Mutations in a minibinder against ribosome-binding factor A

The target is ribosome-binding factor A, a bacterial protein; the sequence used may be one domain of it.

Target sequence: MSNRVEKLNSEFKRYIAELLQKKVKDPRITEMYTILEVDCDKELTTAKVYVSVYSTDEQRAAQTFLAIKESEPLLRKEIGRSMHIRKVPQFVFIPDTTMKYAQKITELLNEISKD

Starting binder, the first reference: SRNRRKVRRIMKKAKEIFAEIKDIDSYEFRMKKLSRLLEERGFDPEDIEEFEEEAIEEFEEEQ

Computed backbone of the complex, before any changes:
Amino acid sequence: MSNRVEKLNSEFKRYIAELLQKKVKDPRITEMYTILEVDCDKELTTAKVYVSVYSTDEQRAAQTFLAIKESEPLLRKEIGRSMHIRKVPQFVFIPDTTMKYAQKITELLNEISKD
Amino acid sequence: SRNRRKVRRIMKKAKEIFAEIKDIDSYEFRMKKLSRLLEERGFDPEDIEEFEEEAIEEFEEEQ
Repeated sequence: MSNRVEKLNSEFKRYIAELLQKKVKDPRITEMYTILEVDCDKELTTAKVYVSVYSTDEQRAAQTFLAIKESEPLLRKEIGRSMHIRKVPQFVFIPDTTMKYAQKITELLNEISKD
Repeated sequence: SRNRRKVRRIMKKAKEIFAEIKDIDSYEFRMKKLSRLLEERGFDPEDIEEFEEEAIEEFEEEQ
């Protein structure tokens, strides 16, 4: 049932992003962030949620990520209600610094492709 | 082949780029993103998968 899991991943990604914006009123969320991808296991027990936080302030970025991570119980409750599903996976939030690596990888690929 | 050697070289340098990543899930995410980019560039999926798996195993062993 890979198509079902892929569909769930897309729906979880959308709902998490919307709920963080509209329902989570944690003042520690001060920095811009993106929900990059959701990877739910086939048994629907755990879903990895990859998050990038964009900030020049390391402390505020860490604070923003921590608040997102601590929102997990609220997110699970709201998603269960909104999607009308009995089994909502536990969301495990994983930090990722997409901008830090994207440019370096692009330069690496371009360098080796030329040679 | 030459393309296989390029994939291996890219993966080794990517390990250096990702050197400060301490979490296996973050590392795997980055490697999967790189693998997708390599497929888009026309590299052989079998070579990509082989070296991706090797990189992840090496990361786990270094933990």

Every structure and every effect described here was computed, and none of it was checked by a binding measurement.

The first mutant carried I48V, in helix 3 of the binder. Ile48 had no steady contact with the target in the reference, and the change removed only a little hydrophobic bulk. The predicted effect was strongly negative, and the reference stayed as it was. The model no longer settled on a placement for the binder, so no new contacts could be read. Since Ile48 did not touch the target, the contacts do not explain the result.

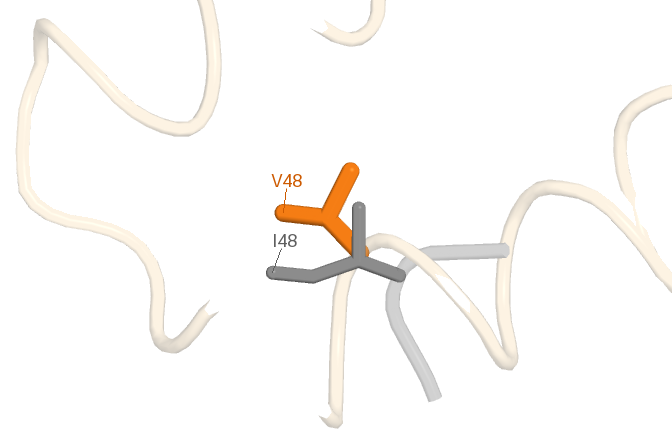
I48V, with the old side chain in gray and the new one in orange, laid onto the earlier design's pose; target residues are drawn in blue in these close-ups, but none is near enough to appear here. Throughout, dashed lines are the polar contacts of just the one model drawn; only those that persist from model to model count as bonds in the text.

The next mutant combined three mutations in helix 2: S26V, R36H and R41W. In the reference, Ser26 hydrogen-bonded to the backbone of the target's Pro95, and Arg36 was in slight contact with its Glu37. Arg41 lay against the target's Leu109, hydrogen-bonded to that residue's backbone, and also hydrogen-bonded to Asn110 and Ser113. The mutant was predicted to bind more weakly and was not carried forward. Its placement on the target was uncertain, so the fate of each contact is unknown. One likely factor is that tryptophan lacks arginine's charge and much of its hydrogen-bonding capacity, but the three mutations were not separated.

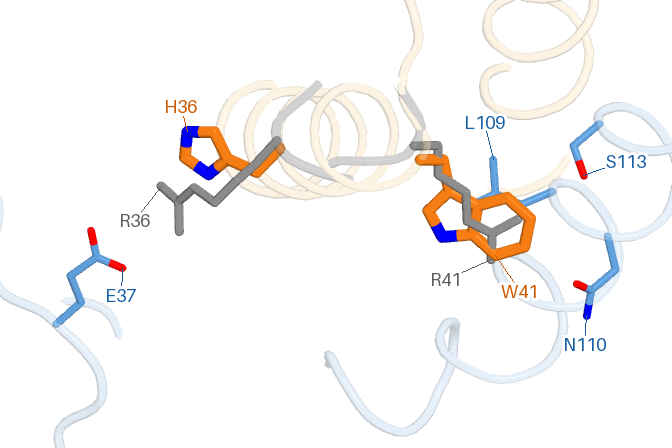
R41W and R36H, with Glu37, Leu109, Asn110 and Ser113 of the target.

A further triple mutant carried R9I and K13Y in helix 1, and D23W in the loop that follows it. Arg9 had lain against the target's Ile112, Lys13 against its Leu108, and Asp23 had only grazed Ile94. The modelled interface deteriorated badly, and the reference was kept. No dependable placement emerged. All three mutations replaced a charged side chain with an uncharged one, which may have contributed, though nothing shows which of them mattered most.

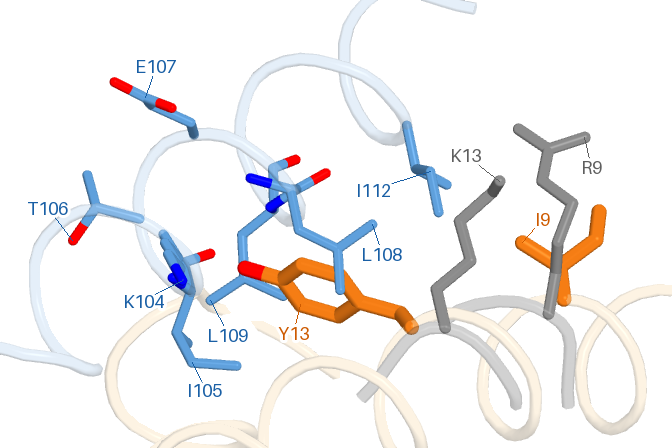
R9I and K13Y, laid onto the earlier design's pose, with target residues Lys104, Ile105, Thr106, Glu107, Leu108, Leu109 and Ile112.

I10K was then tested alone. Ile10, in helix 1, sat against three hydrophobic residues of the target: Leu108, Leu109 and Ile112. Predicted binding was much weaker, so the reference did not change. The model gave no reliable position for the mutant. The probable reason is that lysine brought a positive charge to a place where isoleucine had met only hydrophobic side chains.

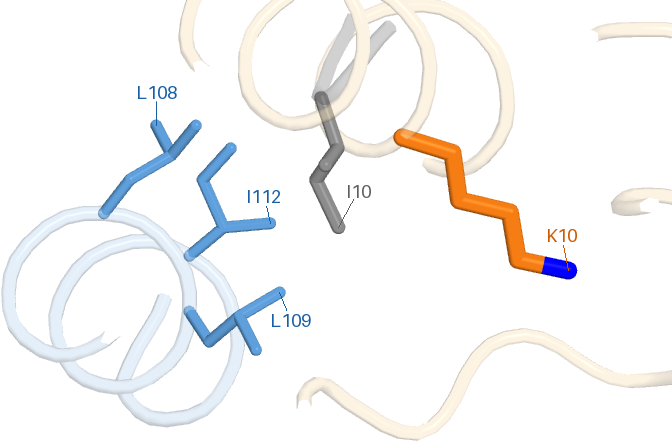
I10K, laid onto the earlier design's pose, with Leu108, Leu109 and Ile112 of the target.

Another mutant changed helix 2 at three places: F29M, L34I and R36V. Phe29 had lain against the target's Leu36, Glu37, Tyr50 and Asp96. Leu34 was in slight contact with Ile105 and Leu109, and Arg36 with Glu37. This mutant was expected to be a far weaker binder, and it was dropped. Its pose could not be trusted, so no contacts can be compared. The loss of the aromatic ring at position 29 and of the positive charge near Glu37 may both have counted, but the mutations came together.

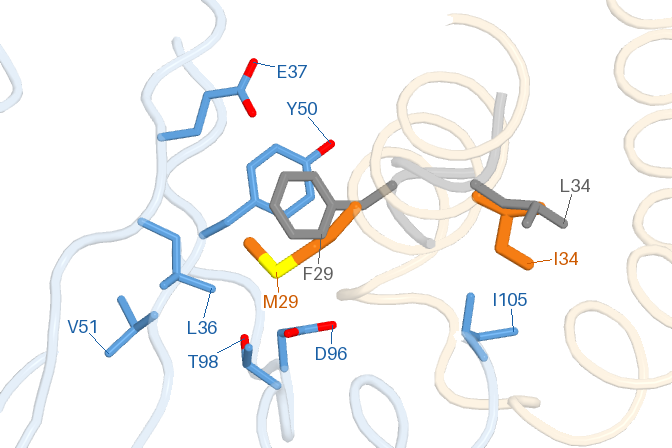
F29M and L34I, laid onto the earlier design's pose, with target residues Leu36, Glu37, Tyr50, Val51, Asp96, Thr98 and Ile105.

I21F changed a single loop residue. Ile21 had rested against the target's Tyr101, and phenylalanine is also hydrophobic, but larger and aromatic. The predicted effect was negative, and the reference remained in place. Again the model found no settled arrangement. The extra size of phenylalanine may not have been accommodated beside Tyr101.

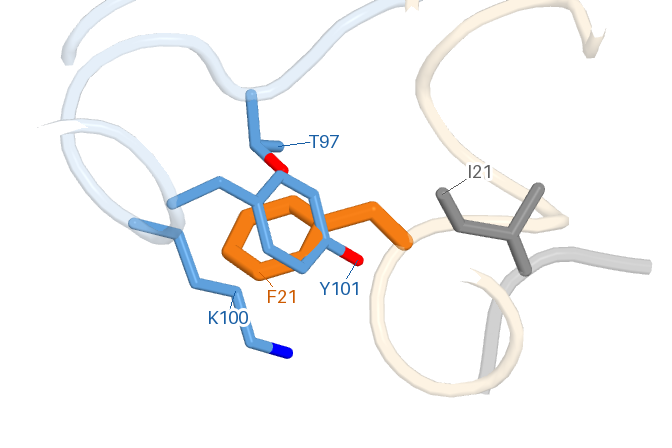
I21F, laid onto the earlier design's pose, with Thr97, Lys100 and Tyr101 of the target.

L34F, also tested alone, put a larger aromatic side chain in helix 2, where Leu34 had made light contact with the target's Ile105 and Leu109. The mutant was predicted to bind much more weakly, and the reference was retained. No firm placement was obtained. Size is the likely problem here too, since both side chains are hydrophobic.

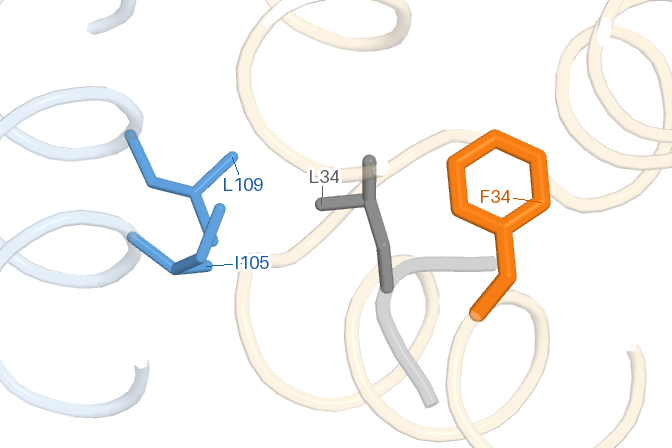
L34F, laid onto the earlier design's pose, with Ile105 and Leu109 of the target.

The following mutant combined R30A and L37K in helix 2 with E60K in helix 3. Arg30 had formed a salt bridge with the target's Asp96 and lain against Tyr101. Leu37 had lain against Leu109, while Glu60 had no steady contact with the target. The modelled interface improved greatly, and this mutant became the new reference. Ala30 kept only a slight contact with Thr98, Lys37 still lay against Leu109, and Lys60 remained clear of the target. The unchanged Lys33 now formed a salt bridge with Asp96 and a hydrogen bond to Thr98. That may have made up for the loss of Arg30's charge, but the gain belongs to the three mutations jointly.

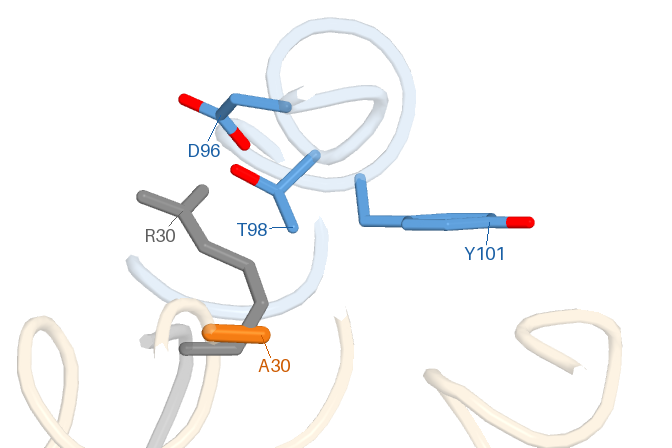
R30A, with Asp96, Thr98 and Tyr101 of the target.

From this new reference, a mutant was built with R2A in helix 1, R41L in helix 2 and F43M in the loop after it. Arg2 had hydrogen-bonded to the backbone of the target's Asp115. Arg41 had lain against Leu109 and hydrogen-bonded to Asn110, and Phe43 had slightly touched Ser113. Predicted binding was weaker, and the reference stood. Ala2 and Met43 had no steady contact with the target, and Leu41 kept only its contact with Leu109. Lys6 also lost its hydrogen bond to the backbone of Ser113, and Leu38 its contact with Leu109. The lost polar contacts probably contributed, since neither alanine nor leucine has a side chain that can hydrogen-bond.

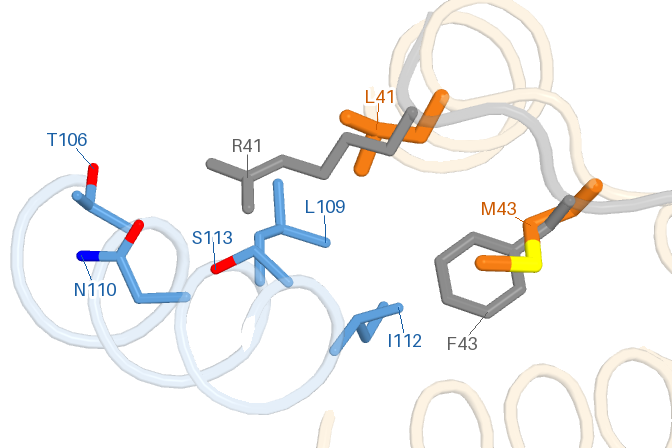
R41L and F43M, with Thr106, Leu109, Asn110, Ile112 and Ser113 of the target.

Next came R9K in helix 1 with K32F and K37E in helix 2. Arg9 had lain against the target's Ile112 and formed a salt bridge with Asp115. Lys32 had no steady contact, and Lys37 lay against Leu109. The predicted effect was strongly negative, leaving the reference unchanged. Lys9 kept Ile112 but not the salt bridge, Phe32 touched Glu37 lightly, and Glu37 of the binder still lay against Leu109. Elsewhere, the binder's Glu28 gained a salt bridge with the target's Lys48, while Ser26 lost its hydrogen bond to Pro95 and Phe29 its contact with the target's Glu37. The lost salt bridge to Asp115 may be part of the cause, but the mutations cannot be told apart.

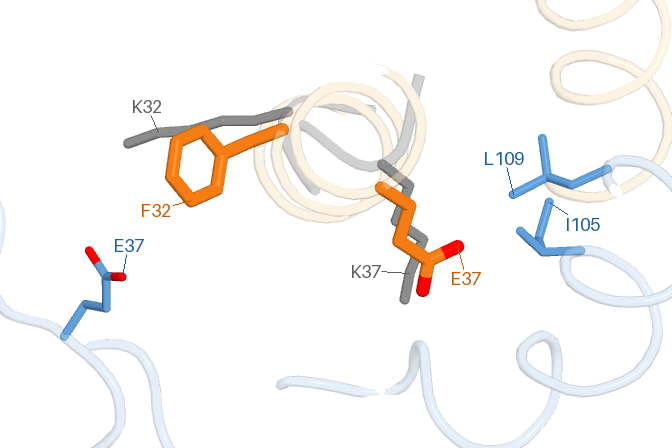
K37E and K32F, with Glu37, Ile105 and Leu109 of the target.

K6F was a single mutation in helix 1. Lys6 had lain against the target's Ile112 and Asp115 and hydrogen-bonded to the backbone of Ser113. The mutant was expected to be a much weaker binder, and it was set aside. Phe6 still met Asp115 but lost its other two contacts. The binder's Phe43 now reached Ile112, while Ile10 lost Leu109. A likely reason is that phenylalanine offers neither a positive charge beside the acidic Asp115 nor a side-chain hydrogen bond.

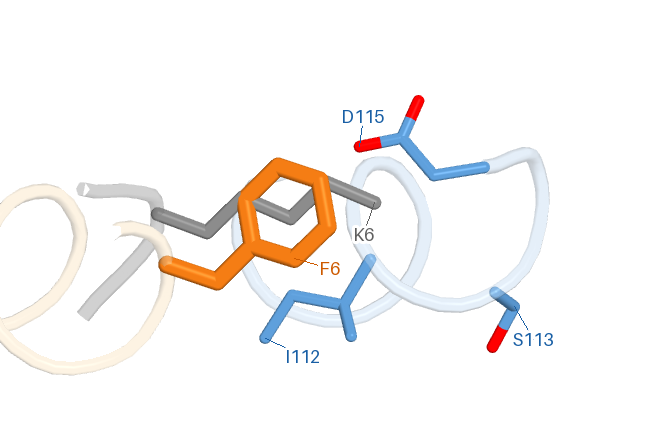
K6F, with Ile112, Ser113 and Asp115 of the target.

Another triple mutant carried R2K and I10V in helix 1, and F43L in the loop after helix 2. Arg2 had hydrogen-bonded to the backbone of Asp115, Ile10 had lain against Leu109 and Ile112, and Phe43 had grazed Ser113. Predicted binding was about the same, and the reference was not replaced. Lys2 had no steady contact, Val10 lay against Leu108 and Ile112, and Leu43 lightly touched Ile112. Lys6 lost its hydrogen bond to Ser113. Valine probably served at position 10 because it is still hydrophobic, though opposing effects among the three mutations could also have cancelled.

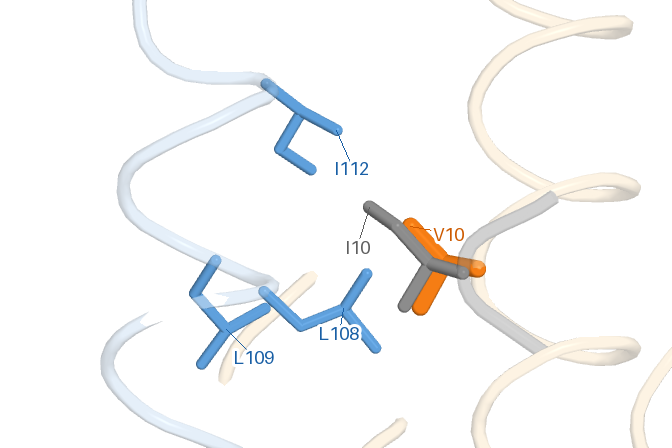
I10V, with Leu108, Leu109 and Ile112 of the target.

The mutant after that joined E20R, in the loop after helix 1, to K33M and R41Q in helix 2. Glu20 had formed a salt bridge with the target's Lys100 and a hydrogen bond to Tyr101. Lys33 had paired with Asp96 and hydrogen-bonded to Thr98, and Arg41 had met Leu109 and Asn110. The modelled interface deteriorated sharply, so the reference was kept. The binder's position became unreliable, and no new contacts could be assigned. Charge is a reasonable suspect: E20R placed a positive side chain near Lys100, and K33M removed the partner of Asp96. The share of each mutation is unknown.

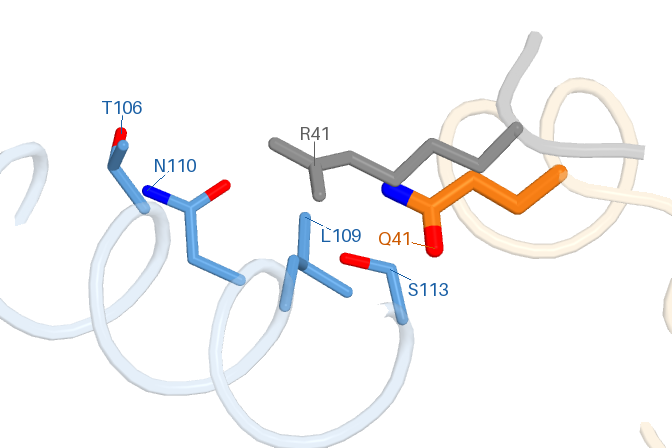
R41Q, with Thr106, Leu109, Asn110 and Ser113 of the target.

S26Q changed one residue in helix 2. Ser26 had hydrogen-bonded to the backbone of the target's Pro95, and glutamine is also polar and uncharged, but longer. The mutant was predicted to bind more tightly and became the reference. Gln26 lay against Pro95, and the hydrogen bond was no longer seen. The longer side chain may have gained more from this contact than the lost hydrogen bond had given.

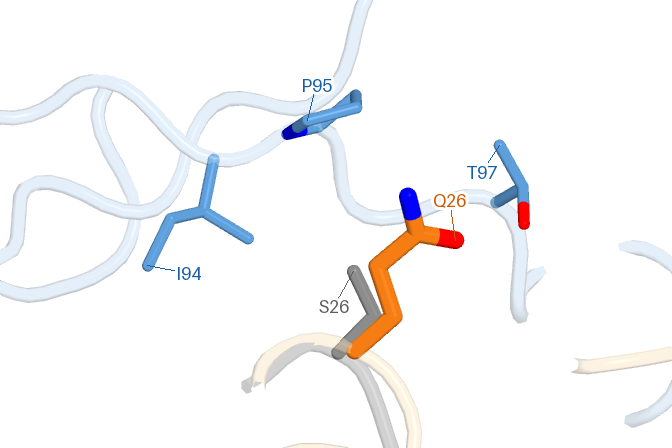
S26Q, with Ile94, Pro95 and Thr97 of the target.

On that background, a mutant combined M11F in helix 1 with F29Y and A30N in helix 2. Met11 had no steady contact with the target. Phe29 lay against Leu36, Glu37, Tyr50 and Asp96, and Ala30 slightly touched Thr98. Predicted binding was much weaker, and the mutant was not adopted. Phe11 still made no steady contact. Tyr29 lost Leu36 but reached Thr98, and Asn30 hydrogen-bonded to Thr97 and lay against Thr98. Glu20 gained a salt bridge with Lys100, but Lys33 lost both its salt bridge with Asp96 and its hydrogen bond to Thr98. That loss may have outweighed the new contacts, although no single mutation can be blamed.

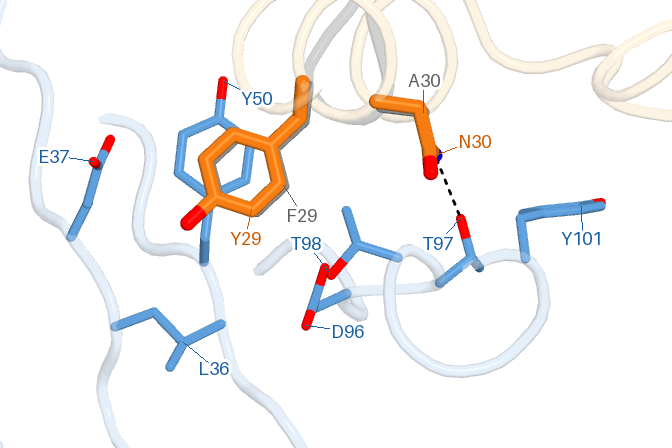
F29Y and A30N, with Leu36, Glu37, Tyr50, Asp96, Thr97, Thr98 and Tyr101 of the target.

E20D shortened an acidic side chain in the loop after helix 1. In the current reference, Glu20 made only slight contact with the target's Lys100 and Tyr101. The mutation had almost no predicted effect, and the reference was left alone. Asp20 formed a hydrogen bond to Tyr101. The negative charge was preserved, which probably explains why so little changed.

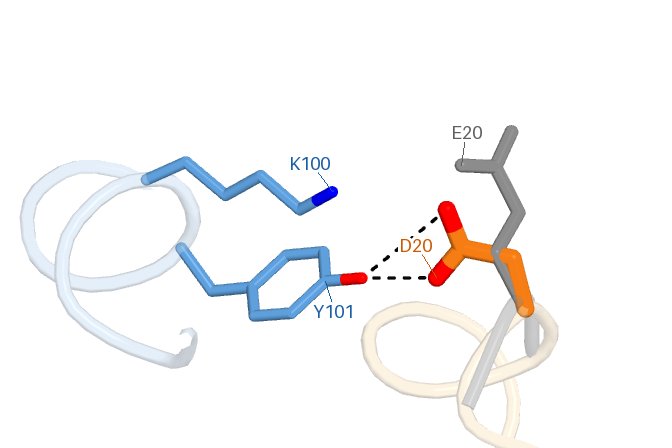
E20D, with Lys100 and Tyr101 of the target.

The overall best design was therefore the S26Q mutant, which also carried R30A, L37K and E60K. It was predicted to bind far more tightly than the starting binder.

Final binder: SRNRRKVRRIMKKAKEIFAEIKDIDQYEFAMKKLSRKLEERGFDPEDIEEFEEEAIEEFKEEQ

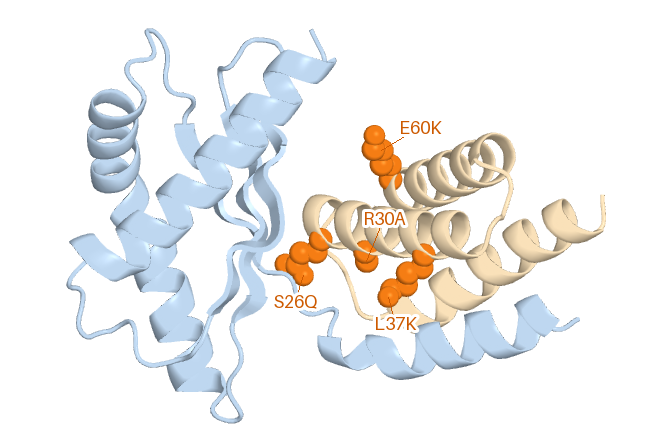
The whole final complex, with the target in pale blue, the binder in pale orange, and the side chains that differ from the start as orange spheres.

What does this target want from a binder? The predictions favor a hydrophobic strip on helix 1 and the loop after it, facing the target's Tyr101, Ile105, Leu108, Leu109 and Ile112. Position 10 should be hydrophobic: lysine alone was very costly, while valine was tolerated in a combination. Ile17 and Phe18 also lie on this strip, but neither was varied. Size matters as well, since phenylalanine was unfavorable at positions 21 and 34, each time as a single mutation.

Around this strip, the predictions favor charges opposite to the target's. Lys6 near Asp115 is the best supported, because K6F was tested alone. Lys33 facing Asp96, and Arg9 facing Asp115, look useful, but they were changed only in combinations. An acidic residue at position 20 suits Lys100, and aspartate did as well as glutamate. Arg41 is best kept for Leu109 and Asn110: tryptophan, leucine and glutamine all appeared there in weaker mutants, though always with other changes. The same caution applies to Phe29, where methionine and tyrosine both featured in much weaker combinations.

At position 26, glutamine beside Pro95 was favored over serine. Alanine at 30 and lysine at 37 belonged to a strongly favorable set, but their separate contributions are unknown. The predictions advise against burying a charge in the hydrophobic strip, enlarging side chains at 21 or 34, and removing the positive charge at position 6. They also advise against assuming that a residue away from the target is free to change, as I48V showed.